A phenylalanine lay amid a long strip of leucines and isoleucines on the helices of MobC, a mobilisation protein from an unclassified Sphingomonas. This strip was the site for a 65-residue minibinder made of two helices and a connecting loop.

Target sequence: MPGQRGSETRQRQVMYTIRWSPEEAQRLEEIAAASGCGKADVLRRLIAYDHSRIIPTRELTQQIAAIGNNLNQIARSINQLRARADDRAASSGTLSQLQKAEGDFRHAYDEIVAIRTQMENWR

Starting binder: MSEEERDERIRDLVFEYFDAFIDLYDSFQETIADGGRGVNELIDKVNSVARRYNEIIAEIRELLA

In silico complex, binder last:
């Protein structure tokens, strides 16, 4: 029974106020007219149908920023390892410091793989 | 720029960063496997990727402004 929500009890108890540009308002009116339903129903259908097409850009930016901060910290740590004379020779001190940084790097790598898998839904 | 073009640009920038990071991680592991040899080249690559990341995040924030 589509369209019977709200007739029995008030199912929609949360209200948001949204300001629209004239172009956005006209676009919404056109979609509603073409769909044969009200503007609120258009918005609800888009949330139900196309939620995966909206890039979660705030969350993505926060995740990328955290990974980037980790990369910047790694860069600061390993810049201290810059060999002045001969980086062709193995060094246990250099290797030890690289191995310490690898844990942080691996954590960031795992996060990237997880986010990349989520991004498949945006294609 | 349309919202669709903006979203596509953001997606492209994110994939570019992830690909660079994955390549850097591989180089990092190779340097470890080689006993730390070539660390200066690795350091240069880390710094290059970090600079590119800063550019990418700045562009994403501008696109979202």
């Amino acid at each position: 029974m589509p369209g019977q929500r709200g007739s029995e009890t008030r199912q929609r108890q949360v209200m948001y106020t949204i300001r629209w540009s004239p172009e956005e308002a006209q676009r919404l009116e056109e979609i509603a007219a073409a769909s044969g339903c009200g503007k609120a129903d258009v918005l609800r259908r888009l949330i139900a149908y196309d939620h995966s097409r909206i890039i979660p850009t705030r969350e993505l930016t926060q995740q990328i920023a955290a990974i980037g901060n980790n990369l910047n910290q790694i860069a600061r740590s390993i810049n201290q390892l810059r060999a002045r004379a001969d980086d062709r020779a193995a060094s246990s001190g250099t290797l030890s410091q690289l191995q310490k940084a690898e844990g942080d790097f691996r954590h960031a790598y795992d996060e990237i793989v997880a986010i990349r898998t989520q991004m498949e839904n945006w294609r | 720029m349309s919202e669709e073009e903006r979203d596509e640009r953001i997606r492209d920038l994110v994939f570019e960063y992830f690909d660079a990071f994955i390549d850097l991680y591989d180089s990092f592991q190779e340097t470890i496997a080689d006993g730390g040899r070539g660390v200066n080249e690795l350091i240069d690559k880390v710094n290059s990727v970090a600079r590119r990341y800063n550019e990418i995040i700045a562009e994403i924030r501008e696109l979202l402004a």

That phenylalanine, target F105, was surrounded by F21, L24, Y25 and F28 of the binder's first helix, while the second helix ran past target L71, I78 and R82. All structures here were predicted, and every effect on binding was judged from a computer model of the interface, not measured. Each variant was made from, and compared with, the working design, meaning the best binder up to that point. Edits always refer to binder residues.

## Variant 1: Q29D/G35I

With Q29D/G35I, predicted affinity was much lower. Q29 in the first helix had only grazed target E102 and R106, and G35 in the loop had brushed target A90, S91 and L95. The variant could not be placed reliably on the target. Aspartate may have repelled E102, or isoleucine may have strained a turn suited to glycine. The starting binder remained the working design.

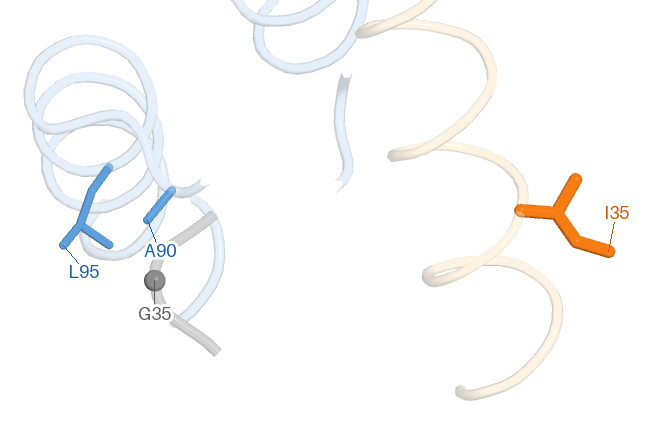
G35I laid onto the earlier design's pose near target A90 and L95, with the old side chain gray, the new one orange and target residues blue. Each close-up shows one of several predicted models, with close polar atoms joined by dashes; only those that persist from model to model count as bonds in the text.

## Variant 2: N47G/R61K

N47G/R61K, both in the second helix, was expected to give a weaker binder. Glycine lost the hydrogen bond from N47 to target N79, and lysine made no lasting contact where R61 had skimmed target T61 and A65. The missing bond and glycine's tendency to loosen helices were plausible causes, though the edits were not separated. Both were dropped.

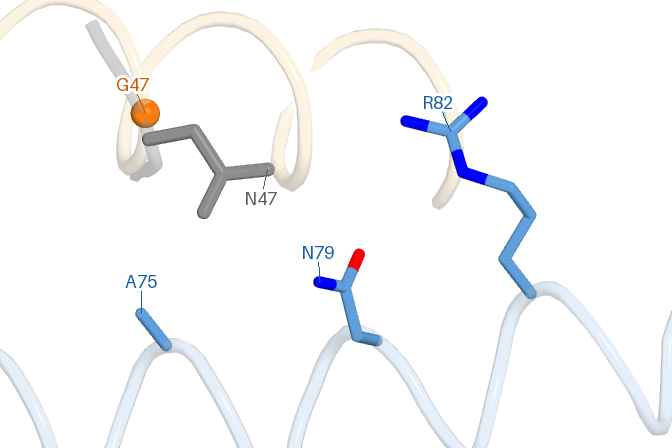
N47G beside target A75, N79 and R82.

## Variant 3: G35M/N47L

Predicted affinity was much lower for G35M/N47L, and neither edit was kept. No dependable bound structure emerged. Leucine could not have reproduced the hydrogen bond to target N79, and methionine added bulk to the loop near target A90. Either might have been responsible, although both variants that replaced G35 lacked a reliable placement.

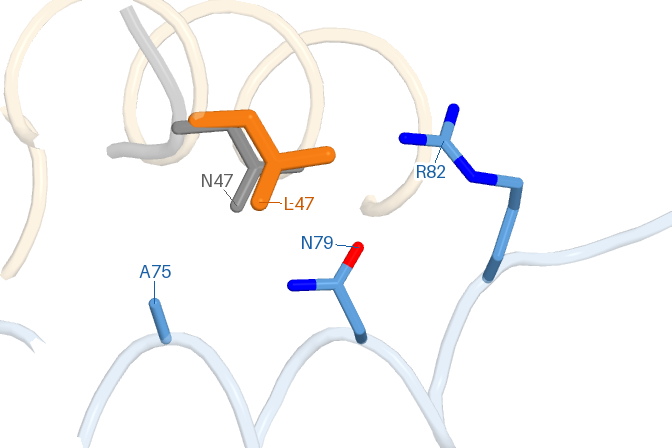
N47L laid onto the earlier design's pose, with target A75, N79 and R82.

## Variant 4: F18Y

F18Y, in the first helix, lowered predicted affinity and was discarded. Phenylalanine had rested against target I112, I115 and R116, whereas tyrosine traded I115 for V113. The neighbouring binder residue D19 also lost its salt bridge to R116. The added hydroxyl probably fitted poorly in these largely nonpolar surroundings and shifted the ring.

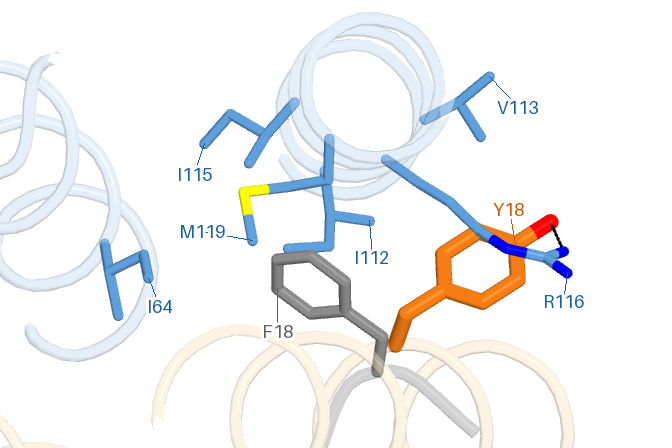
F18Y among target I112, V113, I115 and R116.

## Variant 5: R11W/V39Y

R11W/V39Y left predicted affinity about the same. In the first helix, R11 had sat near the like charge of target R123, and tryptophan instead lay against target I55, M119, W122 and R123. At the start of the second helix, Y39 kept valine's contacts with target T94 and L98 and added A90. The extra contacts brought no net benefit, so the working design stood.

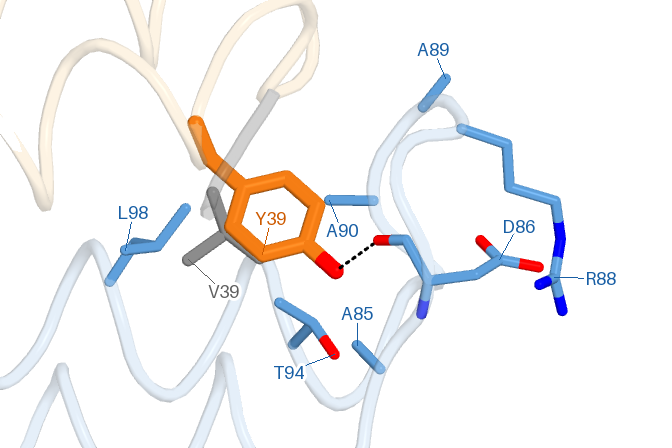
V39Y near target A90, T94 and L98.

## Variant 6: D44Y

The D44Y variant was expected to be a weaker binder. Aspartate in the second helix had formed a salt bridge with target R82, while tyrosine found no steady partner. Other contacts slipped too, including the hydrogen bond from binder Y25 to target R106. Giving up a charge pair for nothing was the likely cost, and D44 stayed.

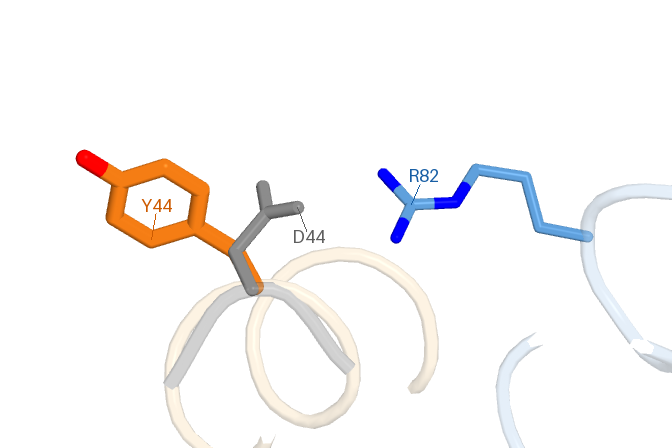
D44Y next to target R82.

## Variant 7: E41R/V46T

Predicted affinity was higher with E41R/V46T, both in the second helix. E41 had lain at the fringe of target D87, another acid, whereas arginine formed a salt bridge and a backbone hydrogen bond with target D86. T46 touched target A75 and I78, as the similarly shaped valine had. The binder's loop gained contacts with target D87 and A90, although binder Y25 lost its hydrogen bond.

Better charge matching was a plausible explanation, but neither edit was tested alone. Both entered the working design.

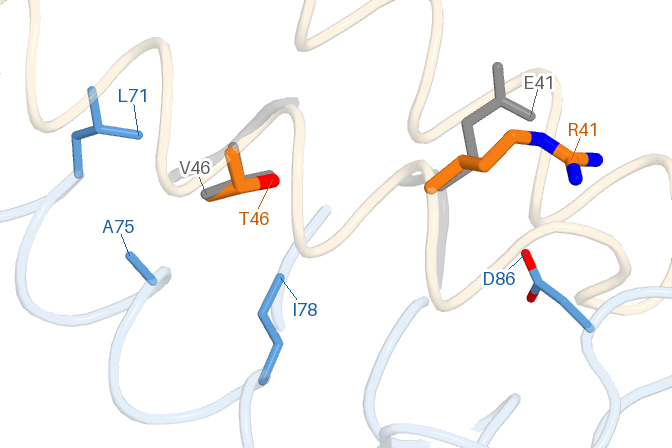
V46T and E41R with target L71, A75, I78 and D86.

## Variant 8: R11V

R11V was expected to make a stronger binder. Arginine had leaned on target M119 in the working design, and valine met target I55 instead. Along the same helix, binder V14, F15 and F18 gained contacts with target L60, E120 and M119, respectively. A compact nonpolar side chain probably suited this hydrophobic patch better than a long, charged one. V11 was carried forward.

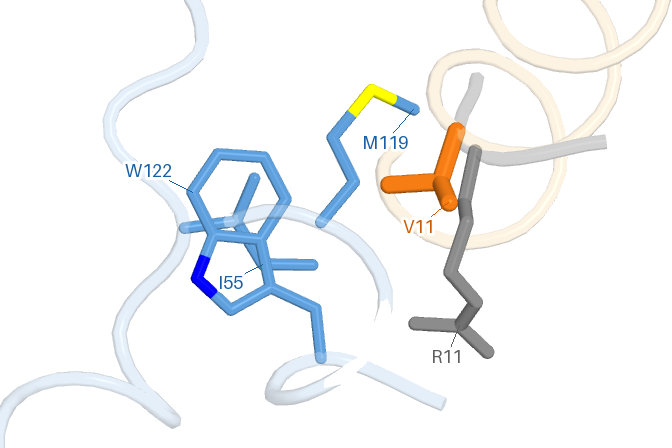
R11V among target I55, M119 and W122.

## Variant 9: R9K

R9K made no appreciable difference to predicted affinity. Neither side chain at this first-helix position held a contact with the target, and the positive charge was preserved, so the interface had little reason to respond. The edit was not adopted.

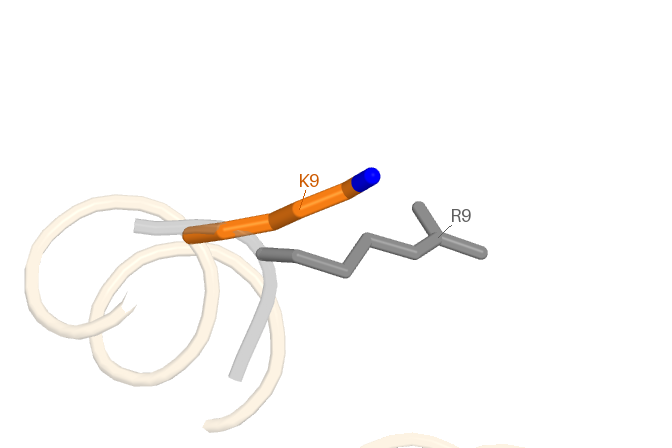
R9K, with no target residue close enough to be drawn.

## Variant 10: V14F/Y53W

With V14F/Y53W, predicted affinity was lower. F14 in the first helix touched target L60, I64 and M119, just as valine had. W53 in the second helix kept tyrosine's contact with target G68 and added I64. Meanwhile, binder Y17 lost target I67 and binder I32 lost target L95. The added bulk may have disturbed the fit elsewhere, and the pair was set aside.

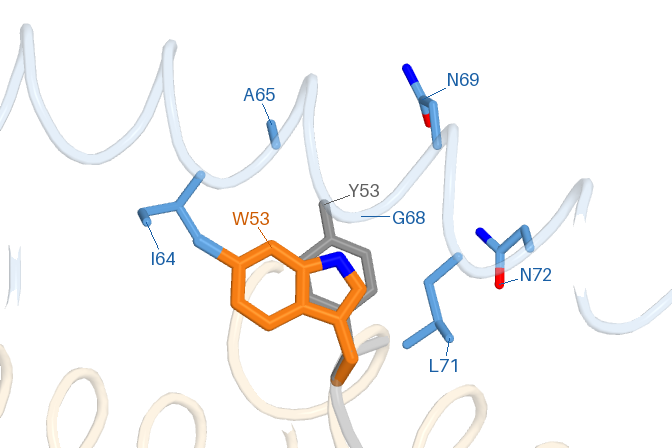
Y53W near target I64, A65, G68 and L71.

## Variant 11: G36A/E62R

The G36A/E62R variant was expected to bind about as well as the working design. In the loop, alanine settled against target T94 and L95, where glycine had made only glancing contacts. Position 62, late in the second helix, had no stable target partner with either charge. Neither edit was retained from this variant.

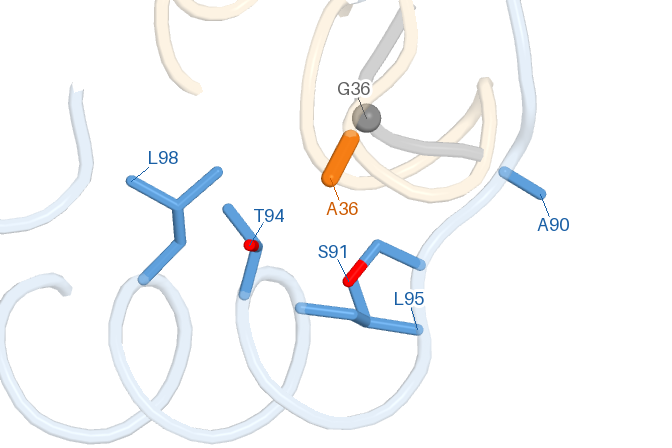
G36A beside target A90, T94, L95 and L98.

## Variant 12: Y53W/I60T

Y53W/I60T gave a lower predicted affinity and was not kept. Tryptophan spread beyond target G68 onto I64 and A65, while the smaller, polar threonine farther along the second helix nearly lost isoleucine's contact with target T61. Binder F21 parted from target L71, and binder I32 again from target L95. Both variants containing W53 had fared worse, but each carried another edit that could explain it.

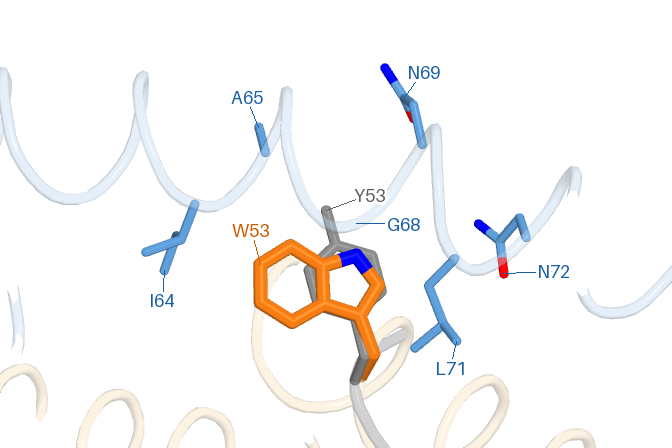
Y53W with target I64, A65, G68 and N72.

## Variant 13: F18L/Q29L

Predicted affinity was essentially unchanged by F18L/Q29L. L18 held on to target I112, I115 and R116 but gave up I64 and M119. L29, like glutamine, only brushed target E102. Taken with F18Y, this suggested that nonpolar character mattered more than an aromatic ring at position 18, although Q29L could have masked a cost. The working design stayed as it was.

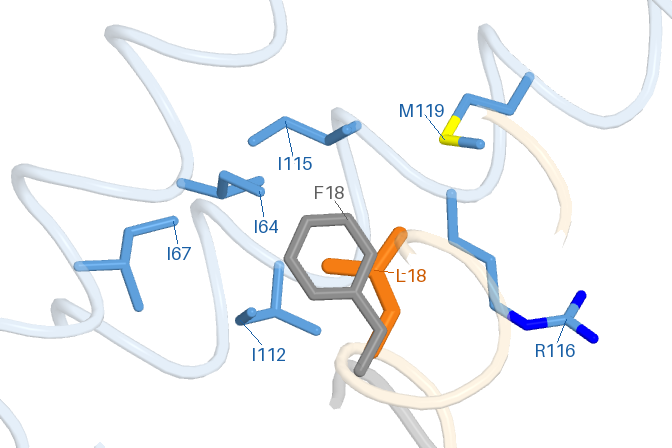
F18L among target I64, I112, I115, R116 and M119.

## Variant 14: V14F

V14F alone was expected to produce a weaker binder. The ring kept valine's contacts with target L60, I64 and M119 and added T61. However, binder Y17 shifted from target I67 and L71 to I64, and binder I32 lost target L95. Phenylalanine seemed too large to fit without displacing other parts of the helix, so variant 10 could be explained without blaming W53. V14 was retained.

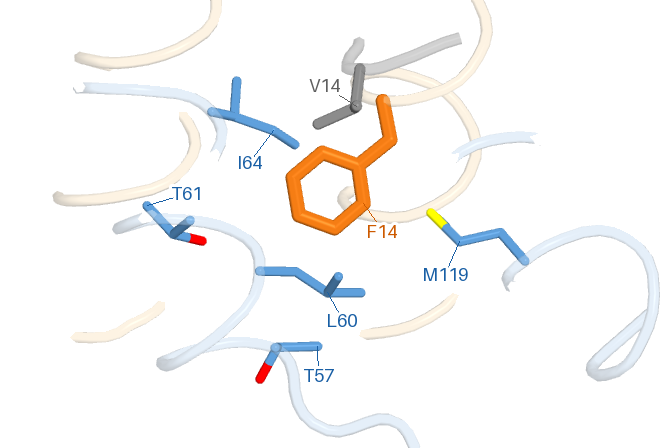
V14F against target L60, T61, I64 and M119.

## Variant 15: V11L/G36A

V11L/G36A raised predicted affinity. Leucine kept valine's contact with target I55 and also reached W122. A36 again met target T94 and L95, and binder V49 gained target L71. Because G36A had made no difference alongside E62R, leucine's longer reach was the more tempting explanation, but no variant isolated it. Both edits joined the working design.

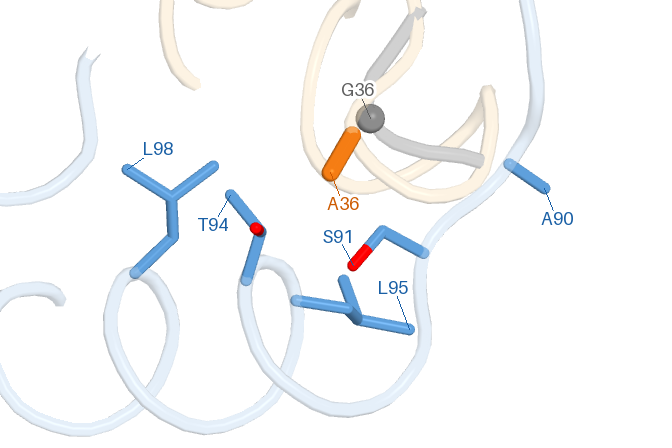
G36A near target S91, T94, L95 and L98.

## Variant 16: Y17R

The Y17R variant was expected to be a much weaker binder. Tyrosine in the first helix had covered target I67 and L71, whereas arginine made no persistent contact. Next door, binder F18 lost target I64 and I67. A charged side chain was probably ill suited to this hydrophobic stretch and unsettled its neighbours. The edit was rejected.

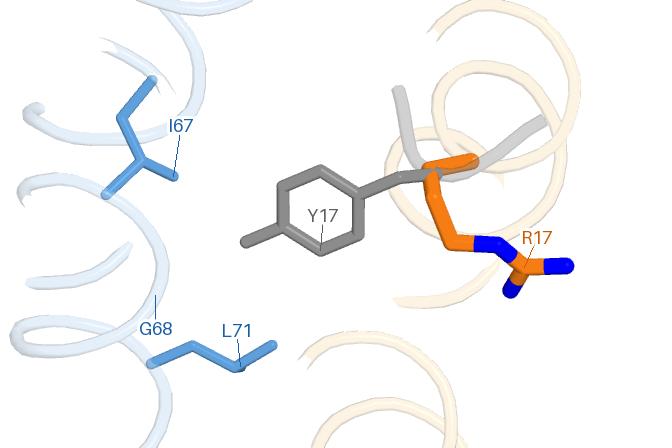
Y17R beside target I67, G68 and L71.

## Variant 17: D7W

Predicted affinity was much lower with D7W. Early in the working design's first helix, aspartate had made a salt bridge with target R45 and a hydrogen bond with target Y49, while touching I55. Tryptophan lay against target I55 and T57 but made neither polar link, and binder L11 lost target W122. Extra nonpolar surface apparently could not replace those interactions, so D7 stayed.

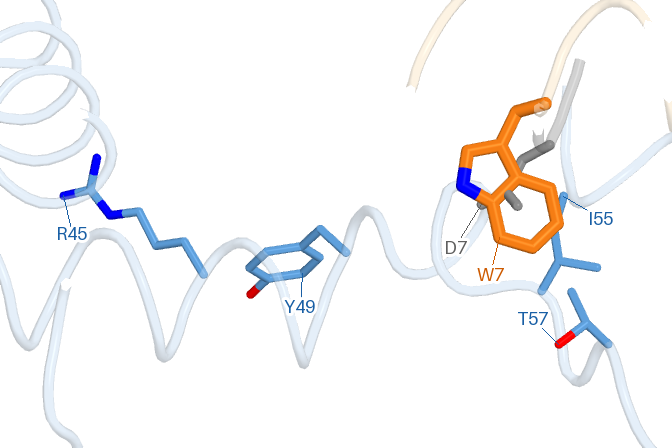
D7W with target R45, Y49, I55 and T57.

## What the predictions favored

The best design overall was variant 15, which carried R11L/G36A/E41R/V46T relative to the start. Its predicted affinity was much higher than that of the starting binder, and its interface was modelled with confidence.

Final binder: MSEEERDERILDLVFEYFDAFIDLYDSFQETIADGARGVNRLIDKTNSVARRYNEIIAEIRELLA

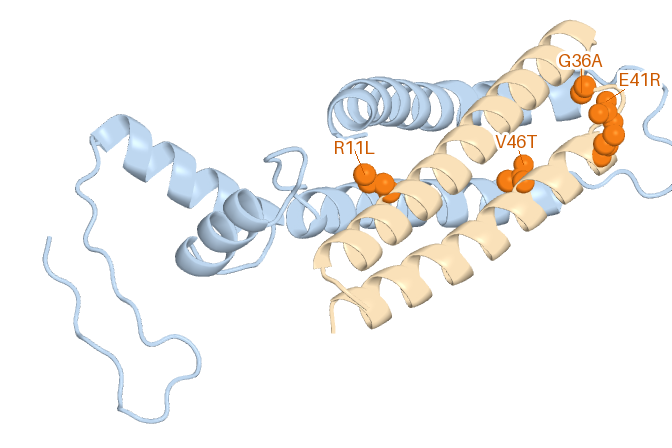
The whole final complex, with the target pale blue, the binder pale orange and the side chains that differ from the start shown as orange spheres.

The predictions favored a closely fitted hydrophobic face on the binder's first helix. This meant an aliphatic residue at position 11 by target I55, a small one such as valine at 14, tyrosine at 17 over target I67 and L71, and phenylalanine, or possibly leucine, at 18. Binder F21, L24, Y25 and F28 enclosed target F105, but no alternatives to them were tried.

Around that face, the favored design paired polar groups: binder D7 with target R45 and Y49, binder D44 with target R82, and binder N47 with target N79. The evidence for N47 came only from paired edits, as did that for binder A36, R41 and T46. The salt bridge first seen for R41 was absent from the final model, leaving its role uncertain.

The predictions argued against a large ring at binder position 14, arginine at 17, tyrosine at 18, and aromatic replacements for the aspartates at 7 and 44. With less certainty, they also disfavored bulky residues in place of G35 and tryptophan at 53. On this target, matching the size and polarity of each patch counted for more than touching additional residues.